Scientist: The target is a cupin domain-containing protein from Alphaproteobacteria, possibly just one domain of it: MNSSHPAGFAEAPAAAFRENGPATSPSAGTIVEGKRFRVRTLRLEPGEATMLETHLHRTEHWVVVEGTAKVTLGSQSRLVGEGEAALIPLGQRHRLENPGRMAVSLIAIETGPYLCDDDAFRHD

The starting antibody Fv, numbered sequentially along its heavy (H:) and light (L:) chains, is: VH: EVQLQQSGPELVKPGASVKMSCKASGYDITDSSMHWVKQKPGQGLEWIGYIVTKLDILKYNEKFKGKATLTSDKSSSTAYMELSSLTSEDSAVYYCARRNSLDYWGQGTLVTVSA VL: DIVMTQSPATLSVTPGDRVSLSCRASQSVKKYLHWYRQKSHESPRLLIKYTSKLESGIPSRFSGSGSGSDFTLSINSVEPEDVGVYYCQNNRSSPYTFGSGTKLEIK

The two are predicted to dock like this:
Amino acid sequence: MNSSHPAGFAEAPAAAFRENGPATSPSAGTIVEGKRFRVRTLRLEPGEATMLETHLHRTEHWVVVEGTAKVTLGSQSRLVGEGEAALIPLGQRHRLENPGRMAVSLIAIETGPYLCDDDAFRHD
Amino acid sequence: EVQLQQSGPELVKPGASVKMSCKASGYDITDSSMHWVKQKPGQGLEWIGYIVTKLDILKYNEKFKGKATLTSDKSSSTAYMELSSLTSEDSAVYYCARRNSLDYWGQGTLVTVSA
Amino acid sequence: DIVMTQSPATLSVTPGDRVSLSCRASQSVKKYLHWYRQKSHESPRLLIKYTSKLESGIPSRFSGSGSGSDFTLSINSVEPEDVGVYYCQNNRSSPYTFGSGTKLEIK
Repeated sequence: MNSSHPAGFAEAPAAAFRENGPATSPSAGTIVEGKRFRVRTLRLEPGEATMLETHLHRTEHWVVVEGTAKVTLGSQSRLVGEGEAALIPLGQRHRLENPGRMAVSLIAIETGPYLCDDDAFRHD
Repeated sequence: EVQLQQSGPELVKPGASVKMSCKASGYDITDSSMHWVKQKPGQGLEWIGYIVTKLDILKYNEKFKGKATLTSDKSSSTAYMELSSLTSEDSAVYYCARRNSLDYWGQGTLVTVSA
Repeated sequence: DIVMTQSPATLSVTPGDRVSLSCRASQSVKKYLHWYRQKSHESPRLLIKYTSKLESGIPSRFSGSGSGSDFTLSINSVEPEDVGVYYCQNNRSSPYTFGSGTKLEIK
């Protein structure tokens, strides 16, 4: 959810994508941040997942770059593959998971008036 | 300016209950979580739990389930904590604090449990 | 429960010293770690959130670093107003436990 990484993924430090060992939370890097937006990379190793969360002050667009993610919105889940995207509406319970055997990488575009990690209401 | 104003000190007998308040100003309490933290005199900090009023989320440290009850009233911008079945182990200062990072703290409510 | 171990328990310093306070978690908290300072007879105050993000209004002499299970709060030039007890807190998983604190004193 937090942290940043430079733009131009091919040249990002390998540590940004390799240093996330077998943890239950994805690694993240910030590419660019403004007053009302933040663009981040997220990487999930096999079996990793975010917490089931809600945000009250931002929306997110997730674009999957590598692998296939399982995206939960409310009570519904779907697989989102390379080049596909998911919109995370304001106030919607959501979770990002990697149910596969390969790493998942995505770009998250966050917009809203409060982009701090404190805007994460954890349900689990 | 964000402020959290807590209710005054309480002197109570063992076995009783006490309900303290934390009034928020300078922001809408439905915009974030409210946490509660215990500090016995001269000791460290112990996390009790939090409430997110807008989402009906309640989370407790298992140690405090059955002891603490967290509620809030959106119309008065006030969060509450009730402590039940008080013993001397409950004598402490209790703080409310905003957000997951606890970025603003109330001044604390002293609870003294005395026979 | 994640146990947060702080060291040293007490640190006596001279104004102008550079100091580091250690916080170790019994299991990884990734970046979900916060630092607070509590002055005598006051409420705690947030200094650093999410390992390294300096809270608004906190002097730039404070910084945080680390990841996973080992974290450091640094003060690059201690001032007399920095006296107090410093606590780290796990914010990755409930219960969100605090460390036992490091008391910073001026000699």

Colleague: Every structure and binding outcome here comes from computation, not from experimental measurement.

Scientist: What does H:Ser32 to Ala do, in CDR-H1?

Colleague: The mutant is a poorer predicted binder than the starting design. The serine only grazes target Phe121, and with alanine the complex has no reliable pose. So faint a contact doesn't explain the loss, though the hydroxyl may help hold the loop in shape.

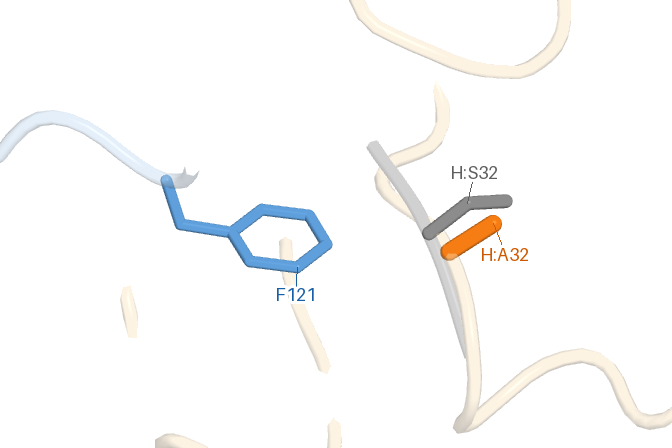
H:Ser32 to Ala is shown beside target Phe121, with the old side chain in gray, the new one in orange and target residues in blue. In every panel, a dashed line is a polar contact in that particular model; the text follows the consensus of the predictions, so the two can differ.

Scientist: What about H:Arg99 to Lys in CDR-H3, together with L:Tyr32 to Phe in CDR-L1?

Colleague: That pair is computed to be unfavorable. H:Arg99 hydrogen-bonds to target Tyr114 and lies against both that ring and Asp118, while L:Tyr32 just brushes target Ser25 and Arg122. The mutant can't be placed with confidence. Lysine keeps the charge but lacks arginine's flat guanidinium group, which could matter here, although this mutant alone can't separate the swaps.

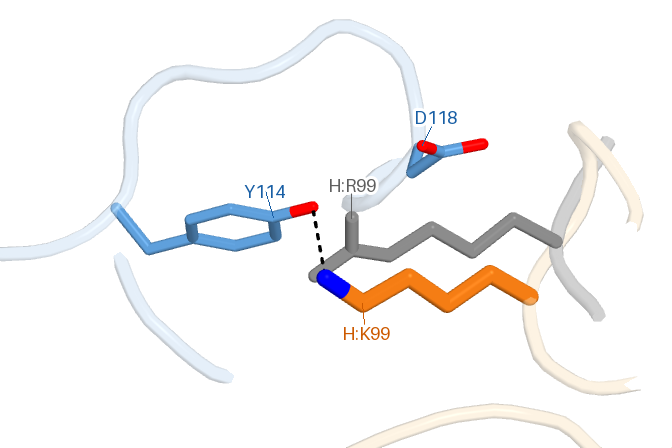
H:Arg99 to Lys is shown with target Tyr114 and Asp118.

Scientist: And L:Tyr50 to Arg, in CDR-L2?

Colleague: It is expected to reduce affinity. The tyrosine rests against target Asp117 and hydrogen-bonds to Asp118, whereas arginine leaves no dependable pose. A positive charge might seem a natural partner for those aspartates, but the site apparently prefers a rigid ring with a hydroxyl.

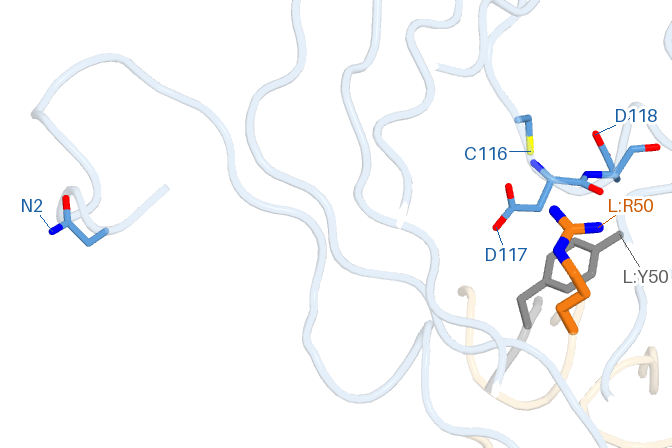
L:Tyr50 to Arg is shown with target Asn2, Cys116, Asp117 and Asp118.

Scientist: How does H:Leu55 to Gln fare, in CDR-H2?

Colleague: Predicted affinity is lower. The leucine nestles against target Thr54, Leu56 and Phe121, a largely nonpolar patch, and with glutamine the binding geometry becomes uncertain. Glutamine is similar in size, but its amide probably gives up water there without finding good hydrogen-bond partners.

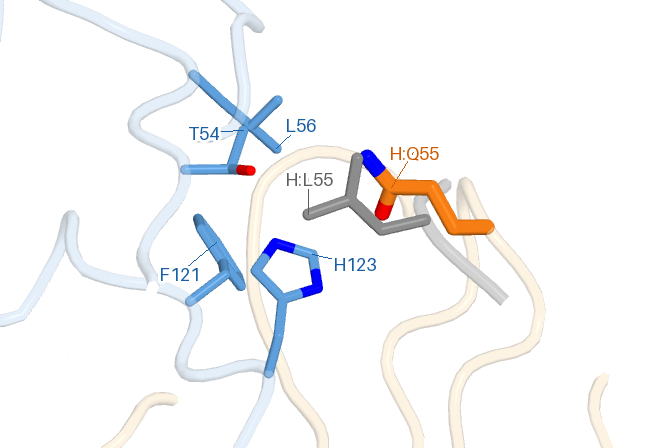
H:Leu55 to Gln, laid onto the earlier design's pose, is shown with target Thr54, Leu56, Phe121 and His123.

Scientist: Suppose L:Tyr32 to Phe comes with L:Tyr96 to Trp, in CDR-L3?

Colleague: This mutant is predicted to bind better, and it becomes the current lead. Both tyrosines lightly touch target Arg122, with L:Tyr32 also skimming Ser25, and neither replacement keeps a steady target contact. The pose moves, however. H:Asn100 and H:Ser101 now press against target Asp118, H:Asn100 gains a hydrogen bond to its backbone, and the like charge of H:Asp103 is no longer close to it. In exchange, the backbone hydrogen bond from H:Ser101 to Asp118 goes, as does the salt bridge from L:Lys31 to target Asp117.

The benefit looks indirect, perhaps a reseating of CDR-H3, and neither swap can take sole credit.

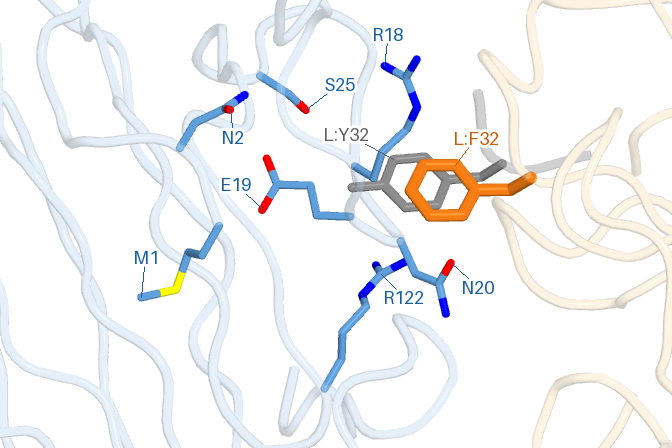
L:Tyr32 to Phe is shown with target Met1, Asn2, Arg18, Glu19, Asn20, Ser25 and Arg122.

Scientist: On that lead, what comes of H:Arg99 to Gly with L:Lys30 to Tyr, in CDR-L1?

Colleague: The combination is a poorer predicted binder. Glycine loses the arginine's hold on target Tyr114 and Asp118. At L:30, the lysine only skims target Ser25, while tyrosine leans on Pro22. In the altered pose, L:Tyr50 gains a hydrogen bond to target Asp118 and the backbone of L:Asn91 gains one to Arg122. But H:Asn100 and H:Ser101 no longer pack against Asp118, and H:Asp103 comes near it again. I suspect the missing arginine, though the swaps arrive together.

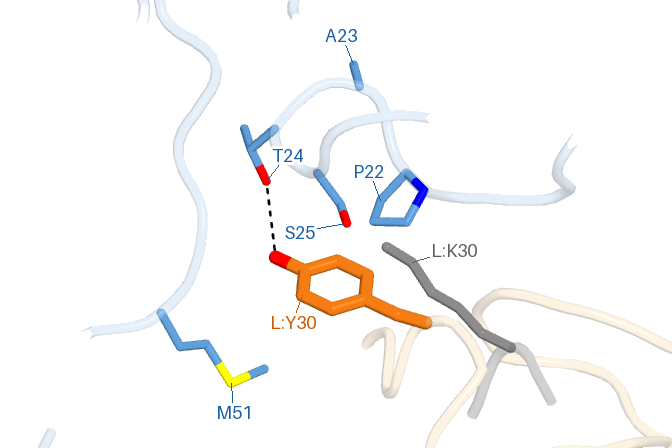
L:Lys30 to Tyr is shown with target Pro22, Ala23, Thr24, Ser25 and Met51.

Scientist: What happens with H:Ser101 to Arg, in CDR-H3?

Colleague: It is predicted to bind far worse than the current lead. Serine sits snugly against target Asp118 and hydrogen-bonds to it, and the arginine mutant has no credible pose. There is probably room for a short hydrogen-bond donor but not for a long side chain, however complementary its charge.

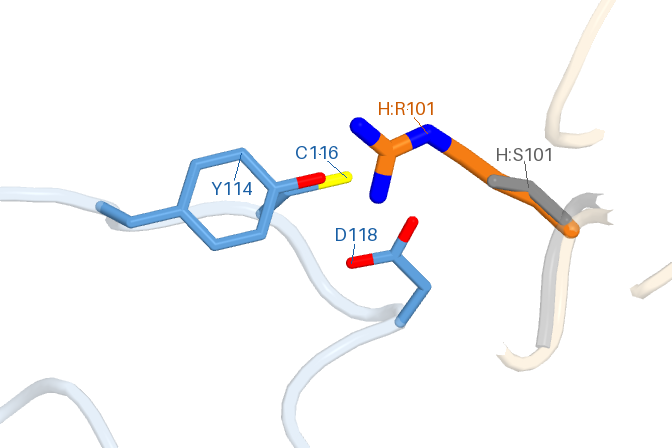
H:Ser101 to Arg, laid onto the earlier design's pose, is shown with target Tyr114, Cys116 and Asp118.

Scientist: And H:Leu55 to Arg?

Colleague: Predicted affinity is much lower. In the current lead, the leucine contacts target Thr54, Leu56, Phe121 and His123, and with arginine no trustworthy pose emerges. Taken with the glutamine result, this suggests the patch needs a nonpolar partner, and that burying a bulky charged group there is especially costly.

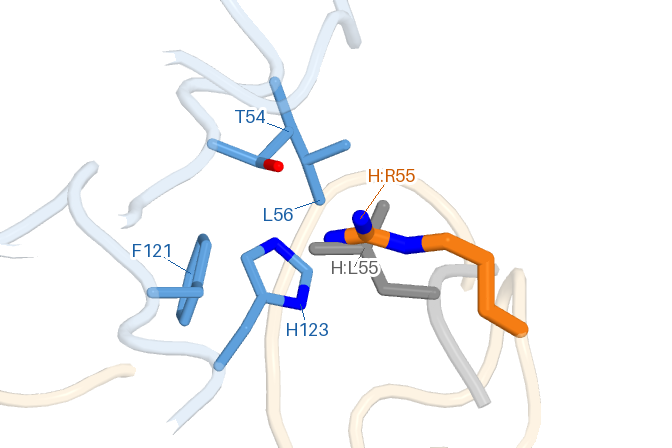
H:Leu55 to Arg, laid onto the earlier design's pose, is shown with target Thr54, Leu56, Phe121 and His123.

Scientist: How about H:Lys59 to Leu in CDR-H2, along with L:Phe32 to Lys?

Colleague: Together they are expected to reduce affinity. H:Lys59 hydrogen-bonds to the backbone of target Asp124, which leucine's side chain cannot do, and the leucine lies against Arg122 and Asp124 instead. Neither residue at L:32 makes a lasting target contact. The pose changes, and H:Tyr50 picks up a hydrogen bond to the backbone of target Arg122. Losing a positive charge near the target's acidic end may be the cost, but either swap could be responsible.

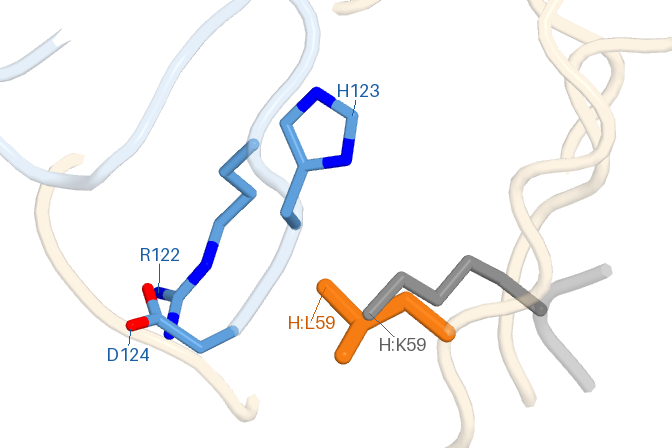
H:Lys59 to Leu is shown with target Arg122, His123 and Asp124.

Scientist: What does H:Ile57 to Leu do, in CDR-H2?

Colleague: It is computed to be favorable, so this mutant takes over as the current lead. Both side chains pack against target Phe121 and His123. Leucine is just as nonpolar but branches farther from the backbone, which may fit those rings more comfortably. Elsewhere, L:Lys53 is no longer close to the like charge of target Arg38. With the direct partners unchanged, the cause remains uncertain.

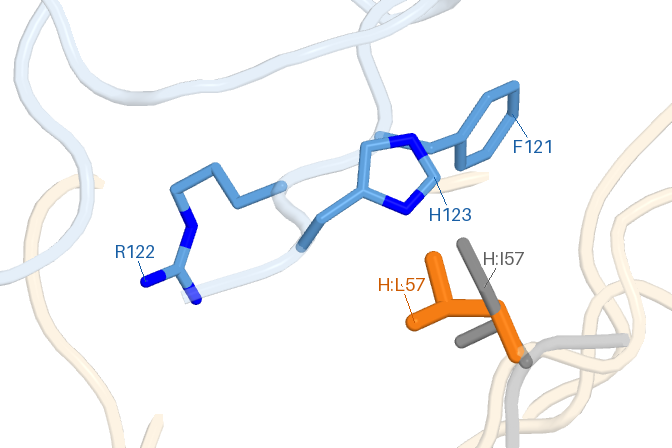
H:Ile57 to Leu is shown with target Phe121, Arg122 and His123.

Scientist: And H:Lys59 to His?

Colleague: That mutant is a much poorer predicted binder. In this lead the lysine makes only glancing contact with target Arg122, His123 and Asp124, yet histidine leaves the pose unresolved. Those contacts don't account for so large a drop. Histidine is shorter and mostly uncharged, so lysine's reach and charge may matter.

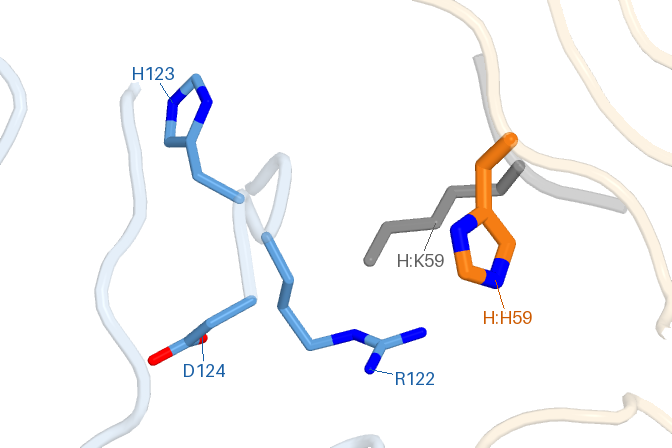
H:Lys59 to His, laid onto the earlier design's pose, is shown with target Arg122, His123 and Asp124.

Scientist: What about L:Asn91 to Asp, in CDR-L3?

Colleague: The swap is expected to enhance affinity, and it is carried forward into the current lead. Asparagine hydrogen-bonds to target Arg122 in the starting design, but by this stage it has no consistent target contact, and neither does aspartate. The swap adds a negative charge with almost no change in shape, and the pose shifts. The contacts offer no explanation for the gain.

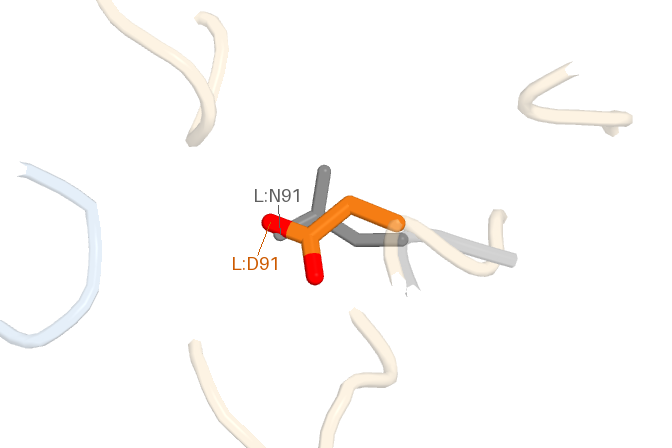
L:Asn91 to Asp is shown, with no target residue close enough to be drawn.

Scientist: How does H:Lys59 to Glu compare with that lead?

Colleague: It is predicted to bind worse. The lysine's light touch on target Arg122, His123 and Asp124 disappears, glutamate finds no steady partner, and the binder settles differently. Repulsion from Asp124 is plausible. Leucine, histidine and glutamate all remove the positive charge, which fits a role for it, though the leucine comes with a second swap.

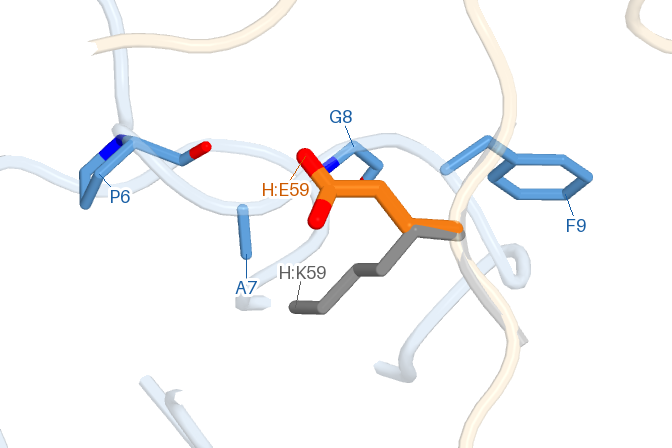
H:Lys59 to Glu, with the old binder laid onto the new pose, is shown with target Pro6, Ala7, Gly8 and Phe9.

Scientist: What of L:Arg92 to Leu with L:Ser93 to Lys, both in CDR-L3?

Colleague: Predicted affinity is essentially unchanged, so the current lead stays. The arginine brushes target Pro22 through Ser25 and Arg122, while leucine retains only a faint contact with Arg122. The serine grazes target Pro22, and lysine has no stable contact. This edge of the interface seems tolerant, though the swaps could offset each other, since a positive charge simply moves along by one position.

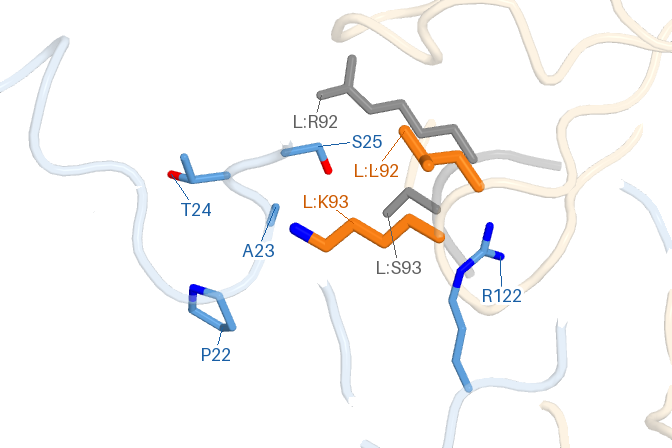
L:Arg92 to Leu and L:Ser93 to Lys are shown with target Pro22, Ala23, Thr24, Ser25 and Arg122.

Scientist: And H:Arg99 to Gly on its own?

Colleague: That is computed to be strongly unfavorable. The hydrogen bond to target Tyr114 and the packing against Tyr114 and Asp118 vanish, with nothing from glycine in return. H:Ser101 also loses its packing on target Asp118, and L:Tyr50 comes off Cys116. The pose shifts so that H:Val2 and H:Arg98 meet target Gly8 and Phe9, near the N-terminus. With the swap isolated, the arginine looks like an anchor, and glycine's flexibility may loosen the loop as well.

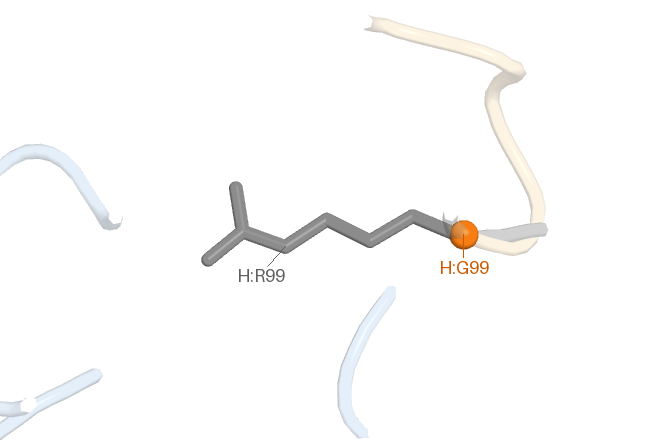
H:Arg99 to Gly is shown with the old binder laid onto the new pose and no target residue close enough to be drawn.

Scientist: Which design comes out best overall?

Colleague: The one combining L:Tyr32 to Phe, L:Tyr96 to Trp, H:Ile57 to Leu and L:Asn91 to Asp. It is predicted to bind far better than the start, with moderate confidence in the modelled interface.

Its sequence is: VH: EVQLQQSGPELVKPGASVKMSCKASGYDITDSSMHWVKQKPGQGLEWIGYIVTKLDLLKYNEKFKGKATLTSDKSSSTAYMELSSLTSEDSAVYYCARRNSLDYWGQGTLVTVSA VL: DIVMTQSPATLSVTPGDRVSLSCRASQSVKKFLHWYRQKSHESPRLLIKYTSKLESGIPSRFSGSGSGSDFTLSINSVEPEDVGVYYCQNDRSSPWTFGSGTKLEIK

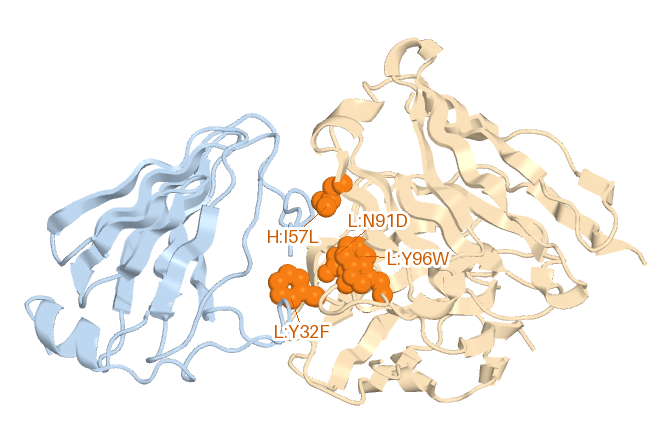
The whole final complex is shown with the target in pale blue, the binder in pale orange and the side chains that differ from the start as orange spheres.

Scientist: So what does this target want from a binder?

Colleague: The predictions favor a close fit to the loop carrying target Tyr114, Asp118 and Phe121. Around Tyr114 and Asp118, that means arginine at H:99, a small hydrogen-bond donor at H:101 and tyrosine at L:50, with H:Asn100 bonding to the target's backbone. Around target Thr54, Leu56 and Phe121, it means nonpolar side chains, with leucines at H:55 and H:57 alongside H:Val52. In the final model, H:Asp31 also engages target His57, and L:Lys31 again forms a salt bridge with target Asp117.

They also favor keeping H:Ser32 and H:Lys59 despite their light contacts. Phenylalanine at L:32 with tryptophan at L:96, and aspartate at L:91, seem to help indirectly. The swaps to avoid are those that make H:55 polar or charged, strip the arginine from H:99, or put arginine at H:101 or L:50 simply because the target is acidic there.